Side-chain replacements in a nanobody against CymR

The target is the bacterial HTH-type transcriptional regulator CymR.

Target sequence: MKLSVKVDYACRVLAQIARQHGTNELAHVESLARDEAVPANYLAQILSELRDGGLINSRRGKQGGYTLARSPDEITLYDIVKLVEGEIIELNAESKGQSARRVQQVWREVRTELENKLRSYTLDQLAARSADEMYYI

Starting nanobody, numbered sequentially along the chain: EVQLQASGGGLVQAGGSLRLSCAASRSISDLYLFGWYRQAPGKQRELVASITSSGSTEYPDSVKGRFAISRDNAENTVYLQMNSLKPEDTAVYYCNTYDLFGDGFWGQGTQVTVSS

Structure prediction before any mutation:
């Protein structure tokens, strides 16, 4: 199991949009690509999927603009991963053999624990800044 | 809504050149990203060039130095210049775009065949 590049990009993009939540500023496509180092082809696809999935809203404007559709403490890491990847562990319903039922049961338990862990992280935690990241005036 | 019309495909000898065109049904000045993709039989569709509204371009190593994407906002058209063509470049080529609001659009494919 590997963290996909697309999930990593989606998390970084959403964290950046979340940092602007509660300000008067919109997250613009060119700034998102530059500030989070996301290739343009991935960014275009990700923004489309995040909007269609109801995590962000687009706004009309010269350069486009995006805002969160919900408060960052209401968006979990599970919501992001599910939207971008779909099923995290996909089980074969046609699995056969003497051990198939037990093996599938164990994997269902593992999947449940993974999903619970993903639900325990929120977007505001991903967007949090440390004291070392404070910029000077 | 954007309609895209890809054209310019055809048969060409190895080492030759072709120029593909992707004409848009409206102004392209507010479209964020154009991409050219190709798909050979039995293979996955792959990106071969992209260009942003600011003019930034991207190419995979398999075509870098041989292919060049450009945009002409006055003609509402994006081009793919393909030089030093090889038989392995044989594929159906598709253009697509994304607007600034997250909507994506695809054109019909145009066949490129490179003979040895």
């Amino acid at each position: 199991m590997k963290l996909s590049v697309k999930v990593d990009y989606a998390c970084r993009v959403l964290a950046q949009i979340a940092r602007q939540h509660g300000t008067n500023e919109l997250a613009h496509v060119e700034s998102l690509a530059r500030d989070e180092a996301v290739p343009a082809n991935y960014l275009a696809q990700i923004l489309s999927e995040l909007r269609d999935g109801g995590l962000i809203n687009s706004r009309r404007g010269k350069q486009g603009g995006y805002t969160l559709a919900r408060s960052p403490d209401e968006i979990t890491l599970y919501d992001i991963v599910k939207l971008v990847e779909g099923e995290i562990i996909e089980l074969n319903a046609e699995s056969k053999g003497q051990s198939a039922r037990r093996v599938q049961q164990v994997w269902r338990e593992v999947r449940t624990e993974l999903e619970n862990k993903l639900r325990s992280y929120t977007l505001d935690q991903l967007a949090a800044r440390s004291a070392d990241e404070m910029y000077y005036i | 809504e954007v309609q895209l019309q890809a054209s310019g495909g055809g048969l060409v000898q190895a080492g030759g050149s072709l120029r593909l065109s992707c004409a848009a049904s409206r102004s392209i000045s507010d479209l964020y990203l154009f991409g050219w993709y190709r798909q050979a039989p039995g293979k996955q569709r792959e990106l071969v060039a992209s260009i942003t509204s600011s003019g930034s371009t991207e190419y995979p190593d398999s075509v870098k130095g041989r292919f060049a994407i450009s945009r002409d906002n006055a003609e509402n058209t994006v081009y793919l210049q393909m030089n030093s063509l090889k038989p392995e470049d044989t594929a159906v080529y598709y253009c697509n775009t994304y607007d600034l609001f997250g909507d994506g659009f695809w054109g019909q494919g145009t066949q490129v065949t490179v003979s040895s």

All structures and binding effects here are computed rather than measured, so read them as predictions.

The first variant makes the replacement F101D in the binder's CDR3. F101 lies against target R59 and R60, and its backbone hydrogen-bonds to target R51. Following F101D, the binder is predicted to bind far less tightly than the starting design, which remains the incumbent, or best design so far. No reliable bound arrangement emerges. An acid beside arginines looks attractive, but in this background it apparently cannot make up for the lost ring.

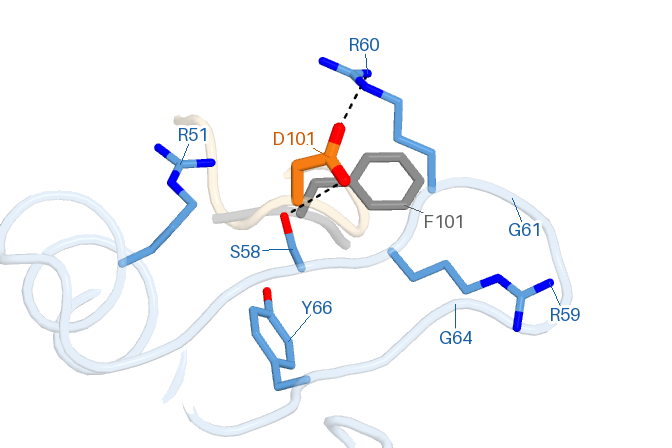
F101D near target R51, R59 and R60, with the old side chain gray, the new one orange and target residues blue. Here and below, any dashes link polar atoms that lie close in one sampled model; the discussion ignores those that don't recur across predictions.

Next come T52L in CDR2 and F101W and D103W in CDR3. T52 grazes target A40, F101 rests on target R59 and R60, and D103 forms a salt bridge with target R51. Bearing these replacements, the binder has about the same predicted strength, so the incumbent stays. L52 packs against target A40, and W103 against target R51, S58 and R60. W101 spreads over target R59, R60, G61 and G64 with new hydrogen bonds. These gains may be offset by the loss of the salt bridge and of binder L100's contact with target Q63.

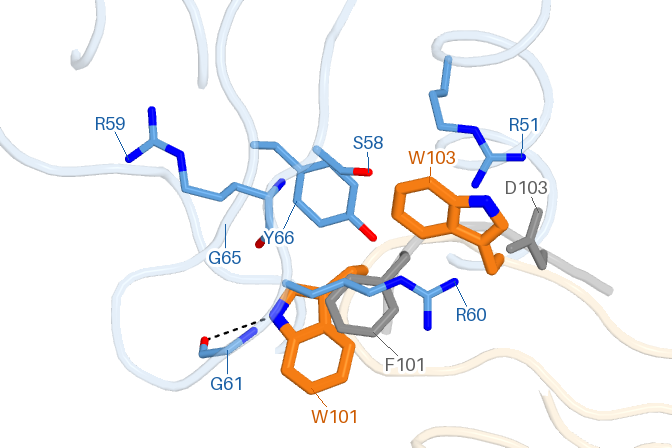
F101W and D103W beside target R51, S58, R59, R60 and Y66.

S54P changes a CDR2 serine that only brushes target E30. Set against the incumbent, its predicted binding is far inferior, and the complex cannot be placed with confidence. So slight a contact does not explain this, though proline may distort the loop by restricting its backbone.

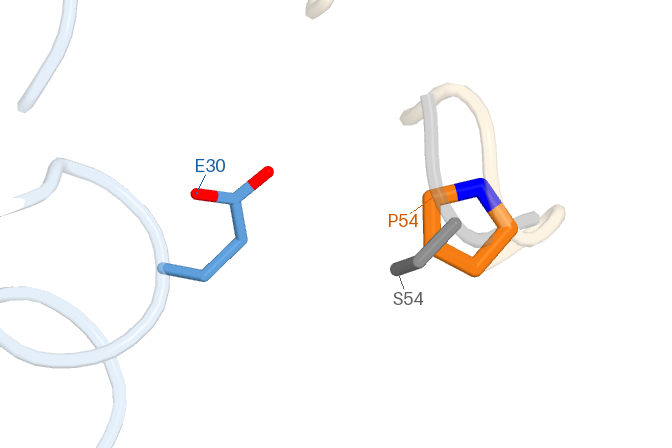
S54P beside target E30.

Y98A, F101M and D103N all fall in CDR3. Y98 covers target A44, Q45 and S48 on a helix, F101 meets target R59 and R60, and D103 pairs with target R51. The variant shows greatly reduced predicted binding and no dependable pose. Removing two rings and a charge probably strips away too much, but the blame cannot be divided.

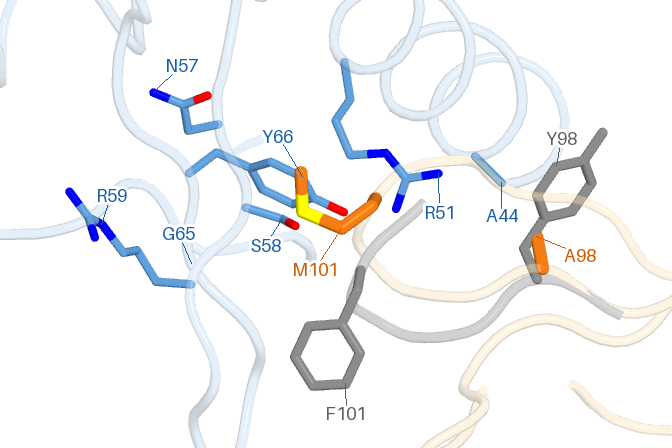
F101M and Y98A, overlaid on the earlier pose, near target A44, R51, R59 and Y66.

Another variant combines E58Q in CDR2 with L100I and D103V in CDR3. E58 skims target P39, A40 and N41. L100 touches target Q63 and hydrogen-bonds through its backbone to target Y66, while D103 holds the salt bridge. Following these replacements, the binder is expected to bind much less tightly. There is no trustworthy complex to inspect, though two beta-branched residues and a lost charge could unsettle CDR3.

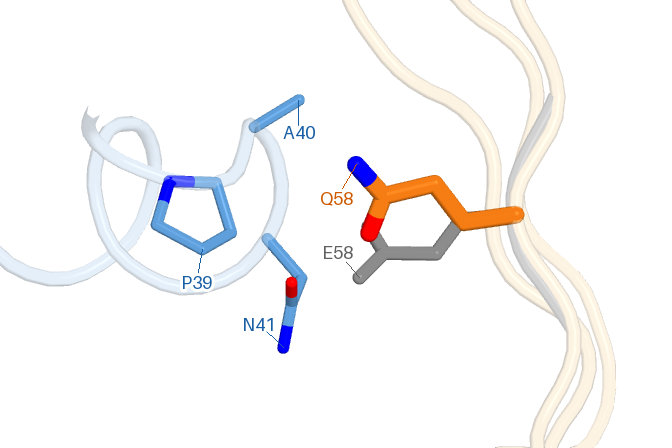
E58Q, overlaid on the earlier pose, near target P39, A40 and N41.

L100M alone replaces the leucine beside target Q63. Bearing it, the binder is predicted to bind less strongly, and its placement is uncertain. Methionine is also hydrophobic but more flexible, which suggests that shape matters here.

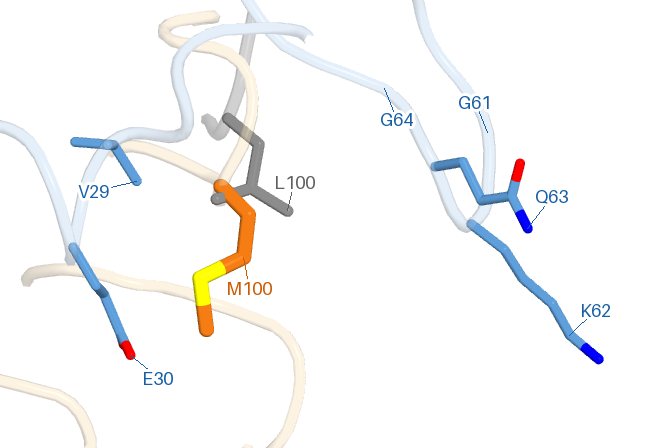
L100M among target V29, E30, Q63 and G64.

E58Y puts a ring where glutamate lightly meets target P39, A40 and N41. Compared with the incumbent, its computed binding is far inferior, with no convincing pose. The glutamate's marginal contacts do not account for the drop.

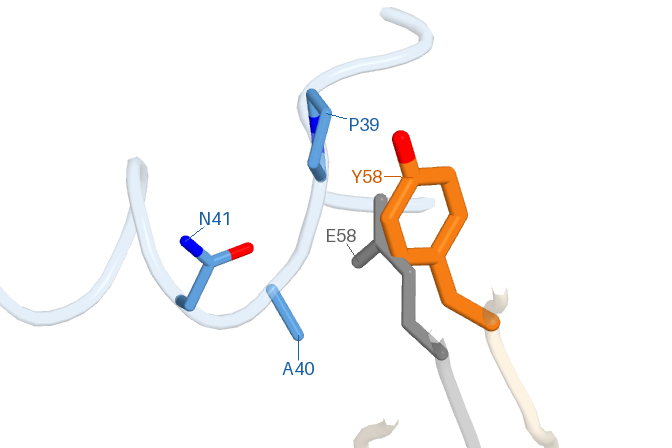
E58Y beside target P39, A40 and N41.

T52M, L100T and D103W alter the light touch on target A40, the packing against target Q63 and the salt bridge to target R51, respectively. This variant shows sharply reduced predicted binding and no settled arrangement. D103W was tolerated in different company, so suspicion leans toward the other two replacements or the combination.

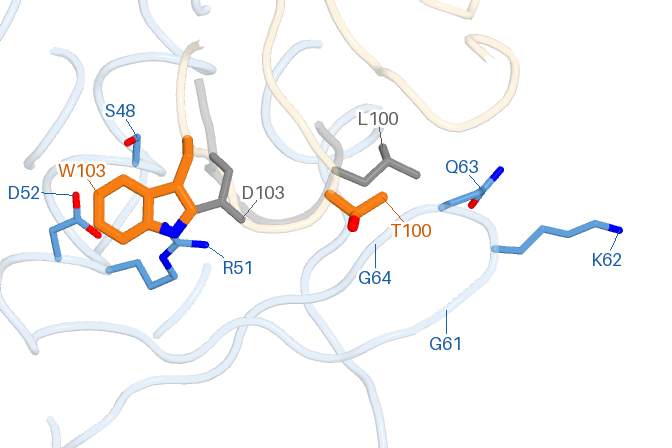
L100T and D103W, overlaid on the earlier pose, near target S48, R51 and Q63.

Y32V changes the CDR1 tyrosine that sits on target V29, A40 and A44, a nonpolar helical patch. Following Y32V, the binder is predicted to bind far less tightly, and it finds no reliable position. Valine is plausibly too short to span the patch.

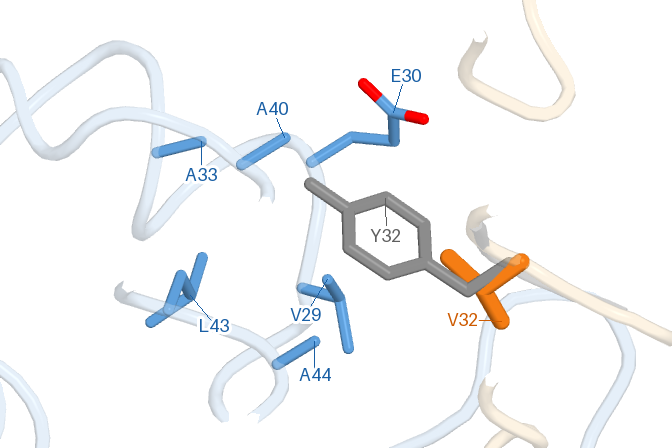
Y32V, overlaid on the earlier pose, near target V29, A40 and A44.

Y32W replaces that same tyrosine over target V29, A40 and A44. Bearing it, the binder is predicted to bind more strongly and becomes the incumbent. W32 keeps the same partners, so the likely gain is fuller coverage: small target side chains leave room for a broad indole to bury more nonpolar surface.

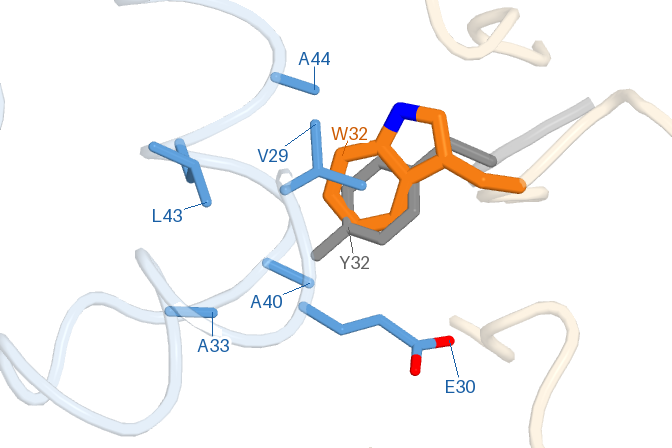
Y32W beside target V29, A40, L43 and A44.

With W32 carried forward, Y98S replaces the CDR3 ring now resting on target A44 and Q45. Against the incumbent, its predicted binding is inferior. S98 hardly reaches target A44. Backbone hydrogen bonds from binder L100 to target Y66 and from binder G102 to target S48 disappear, although G102 gains one to target R51. The ring may both cover the helix and position the rest of CDR3.

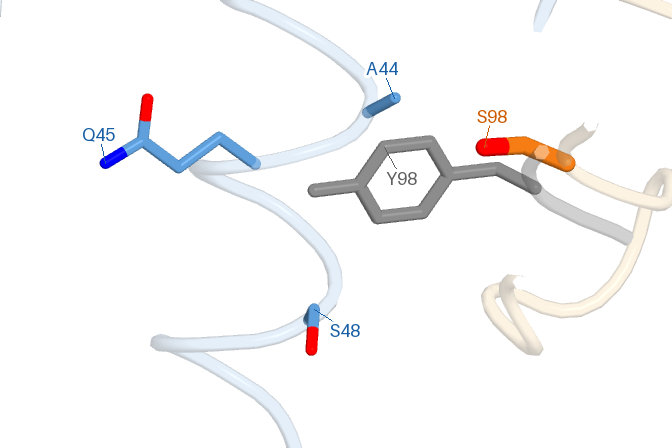
Y98S beside target A44, Q45 and S48.

W32V and L33F in CDR1 come together with G102T in CDR3. W32 covers the nonpolar patch, L33 touches target A40, and the G102 backbone hydrogen-bonds to target S48 and Y66. The variant shows greatly reduced predicted binding, without a credible pose. Valine at 32 already fared badly alone, so this says little about the other two.

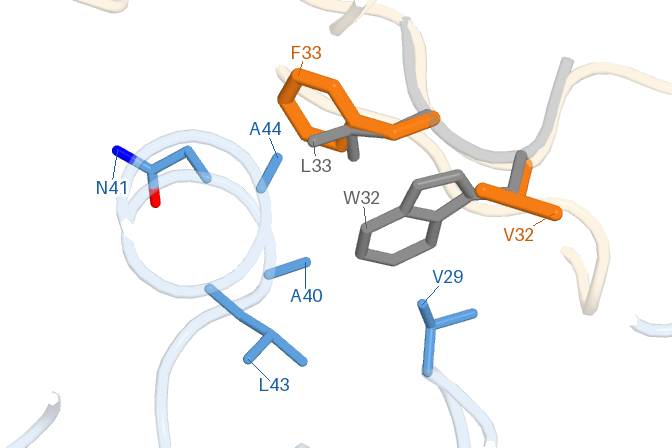
W32V and L33F, overlaid on the earlier pose, near target V29, A40, N41 and A44.

L33S alone changes the leucine against target A40. Following it, the binder is expected to bind much less tightly, and no clear complex forms in the model. A small polar residue probably gives up hydrophobic packing and may leave CDR1 less well supported.

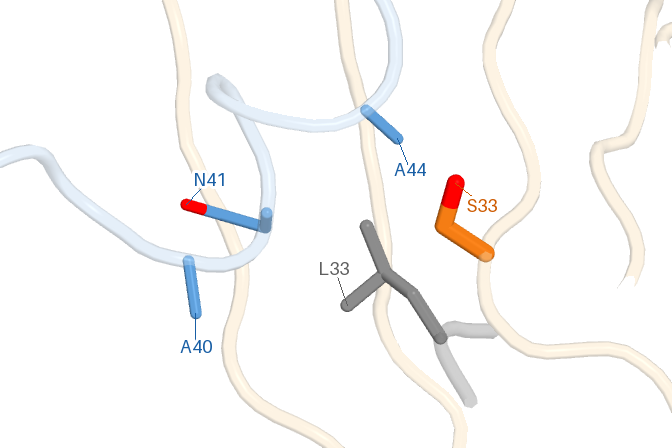
L33S beside target A40, N41 and A44.

Y98W replaces the tyrosine on target A44 and Q45. Bearing it, the binder is predicted to bind more strongly, and the incumbent now carries W32 and W98. The indole keeps both contacts and also reaches target S48. Together with the serine result, this suggests that the helix face favors a broad ring.

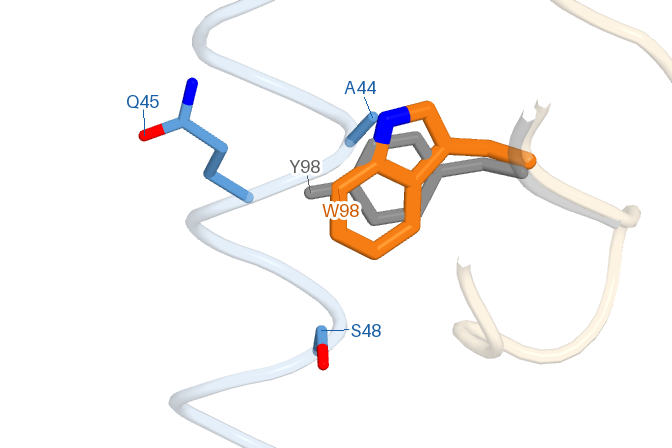
Y98W beside target A44, Q45 and S48.

F101D returns on this background, where F101 lies against target R59, R60 and G64 and makes backbone hydrogen bonds to target R51 and S58. Set against the incumbent, its predicted binding is about indistinguishable, and it is not kept. D101 retains the bond to target R51 and forms a salt bridge with target R60, while binder S54 gains hydrogen bonds to target E30. Perhaps the two tryptophans now anchor the binder well enough for a charge pair to stand in for ring packing.

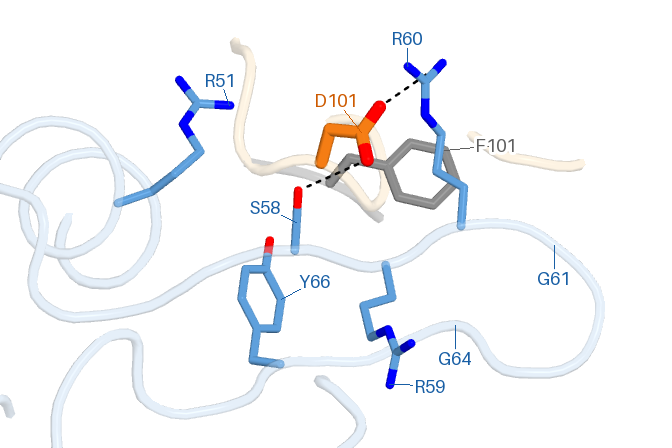
F101D among target R51, S58, R59, R60 and G64.

S54D in CDR2 is combined with L100F and G102A in CDR3. S54 brushes target E30, L100 meets target Q63 and Y66, and the G102 backbone bonds to target S48 and Y66. The variant shows improved predicted binding and becomes the incumbent. D54 makes no lasting contact. F100 now lies against target V29 and E30 and keeps its backbone bond to target Y66. A102 nestles against target L47, S48 and Y66, with backbone bonds to target R51 and Y66. Binder D99 and D103 gain salt bridges to target R60, while F101 loses its bond to target S58. A better-seated CDR3 is the likely reason, but no single replacement can take the credit.

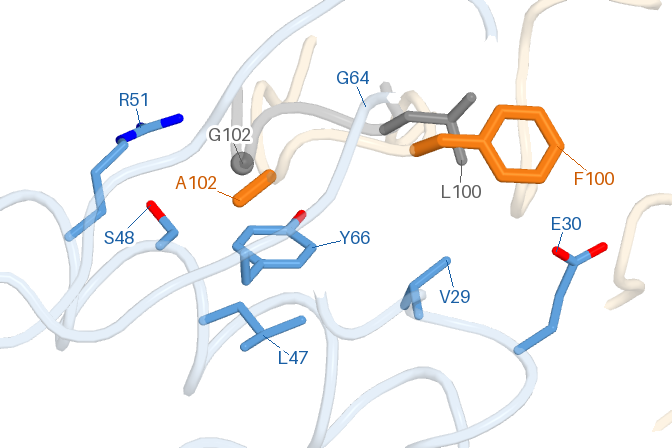
G102A and L100F among target V29, E30, L47, S48, R51 and Y66.

The best design overall carries Y32W, S54D, Y98W, L100F and G102A. It is predicted to bind far better than the start, with moderate confidence in the modelled interface.

Final sequence: EVQLQASGGGLVQAGGSLRLSCAASRSISDLWLFGWYRQAPGKQRELVASITSDGSTEYPDSVKGRFAISRDNAENTVYLQMNSLKPEDTAVYYCNTWDFFADGFWGQGTQVTVSS

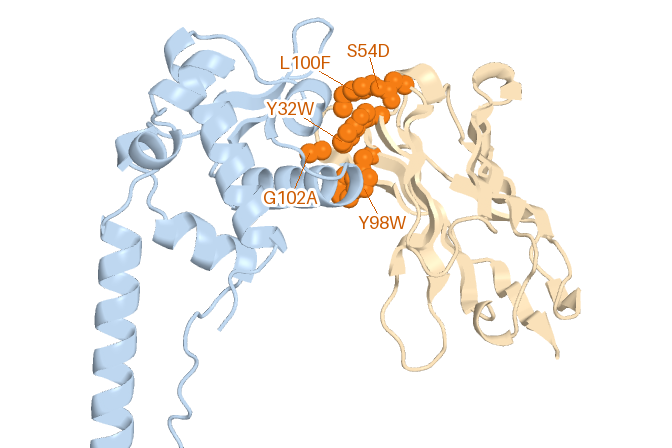
The final complex, with the target pale blue, the binder pale orange and side chains that differ from the start as orange spheres.

The predictions favor broad aromatics against CymR's helices: tryptophan at binder position 32 over target V29, A40, L43 and A44, and tryptophan at 98 over target A44, Q45 and S48. Each is supported by a single replacement. They also favor keeping binder L33 on target A40. The binder's framework L47 touches target N41 but is untested.

In the rest of CDR3, the favored pattern is phenylalanine at 100 and alanine at 102, supported only as a set with D54, along with backbone hydrogen bonds to target R51 and Y66. Binder D99 pairs with target R60, and D103 with target R51 and R60. A ring is the safer choice at 101, since aspartate is tolerated only in the background with both tryptophans. The predictions argue against valine at 32, serine at 33 or 98 and methionine at 100, and also against proline at 54 and tyrosine at 58, even though those two positions scarcely meet the target.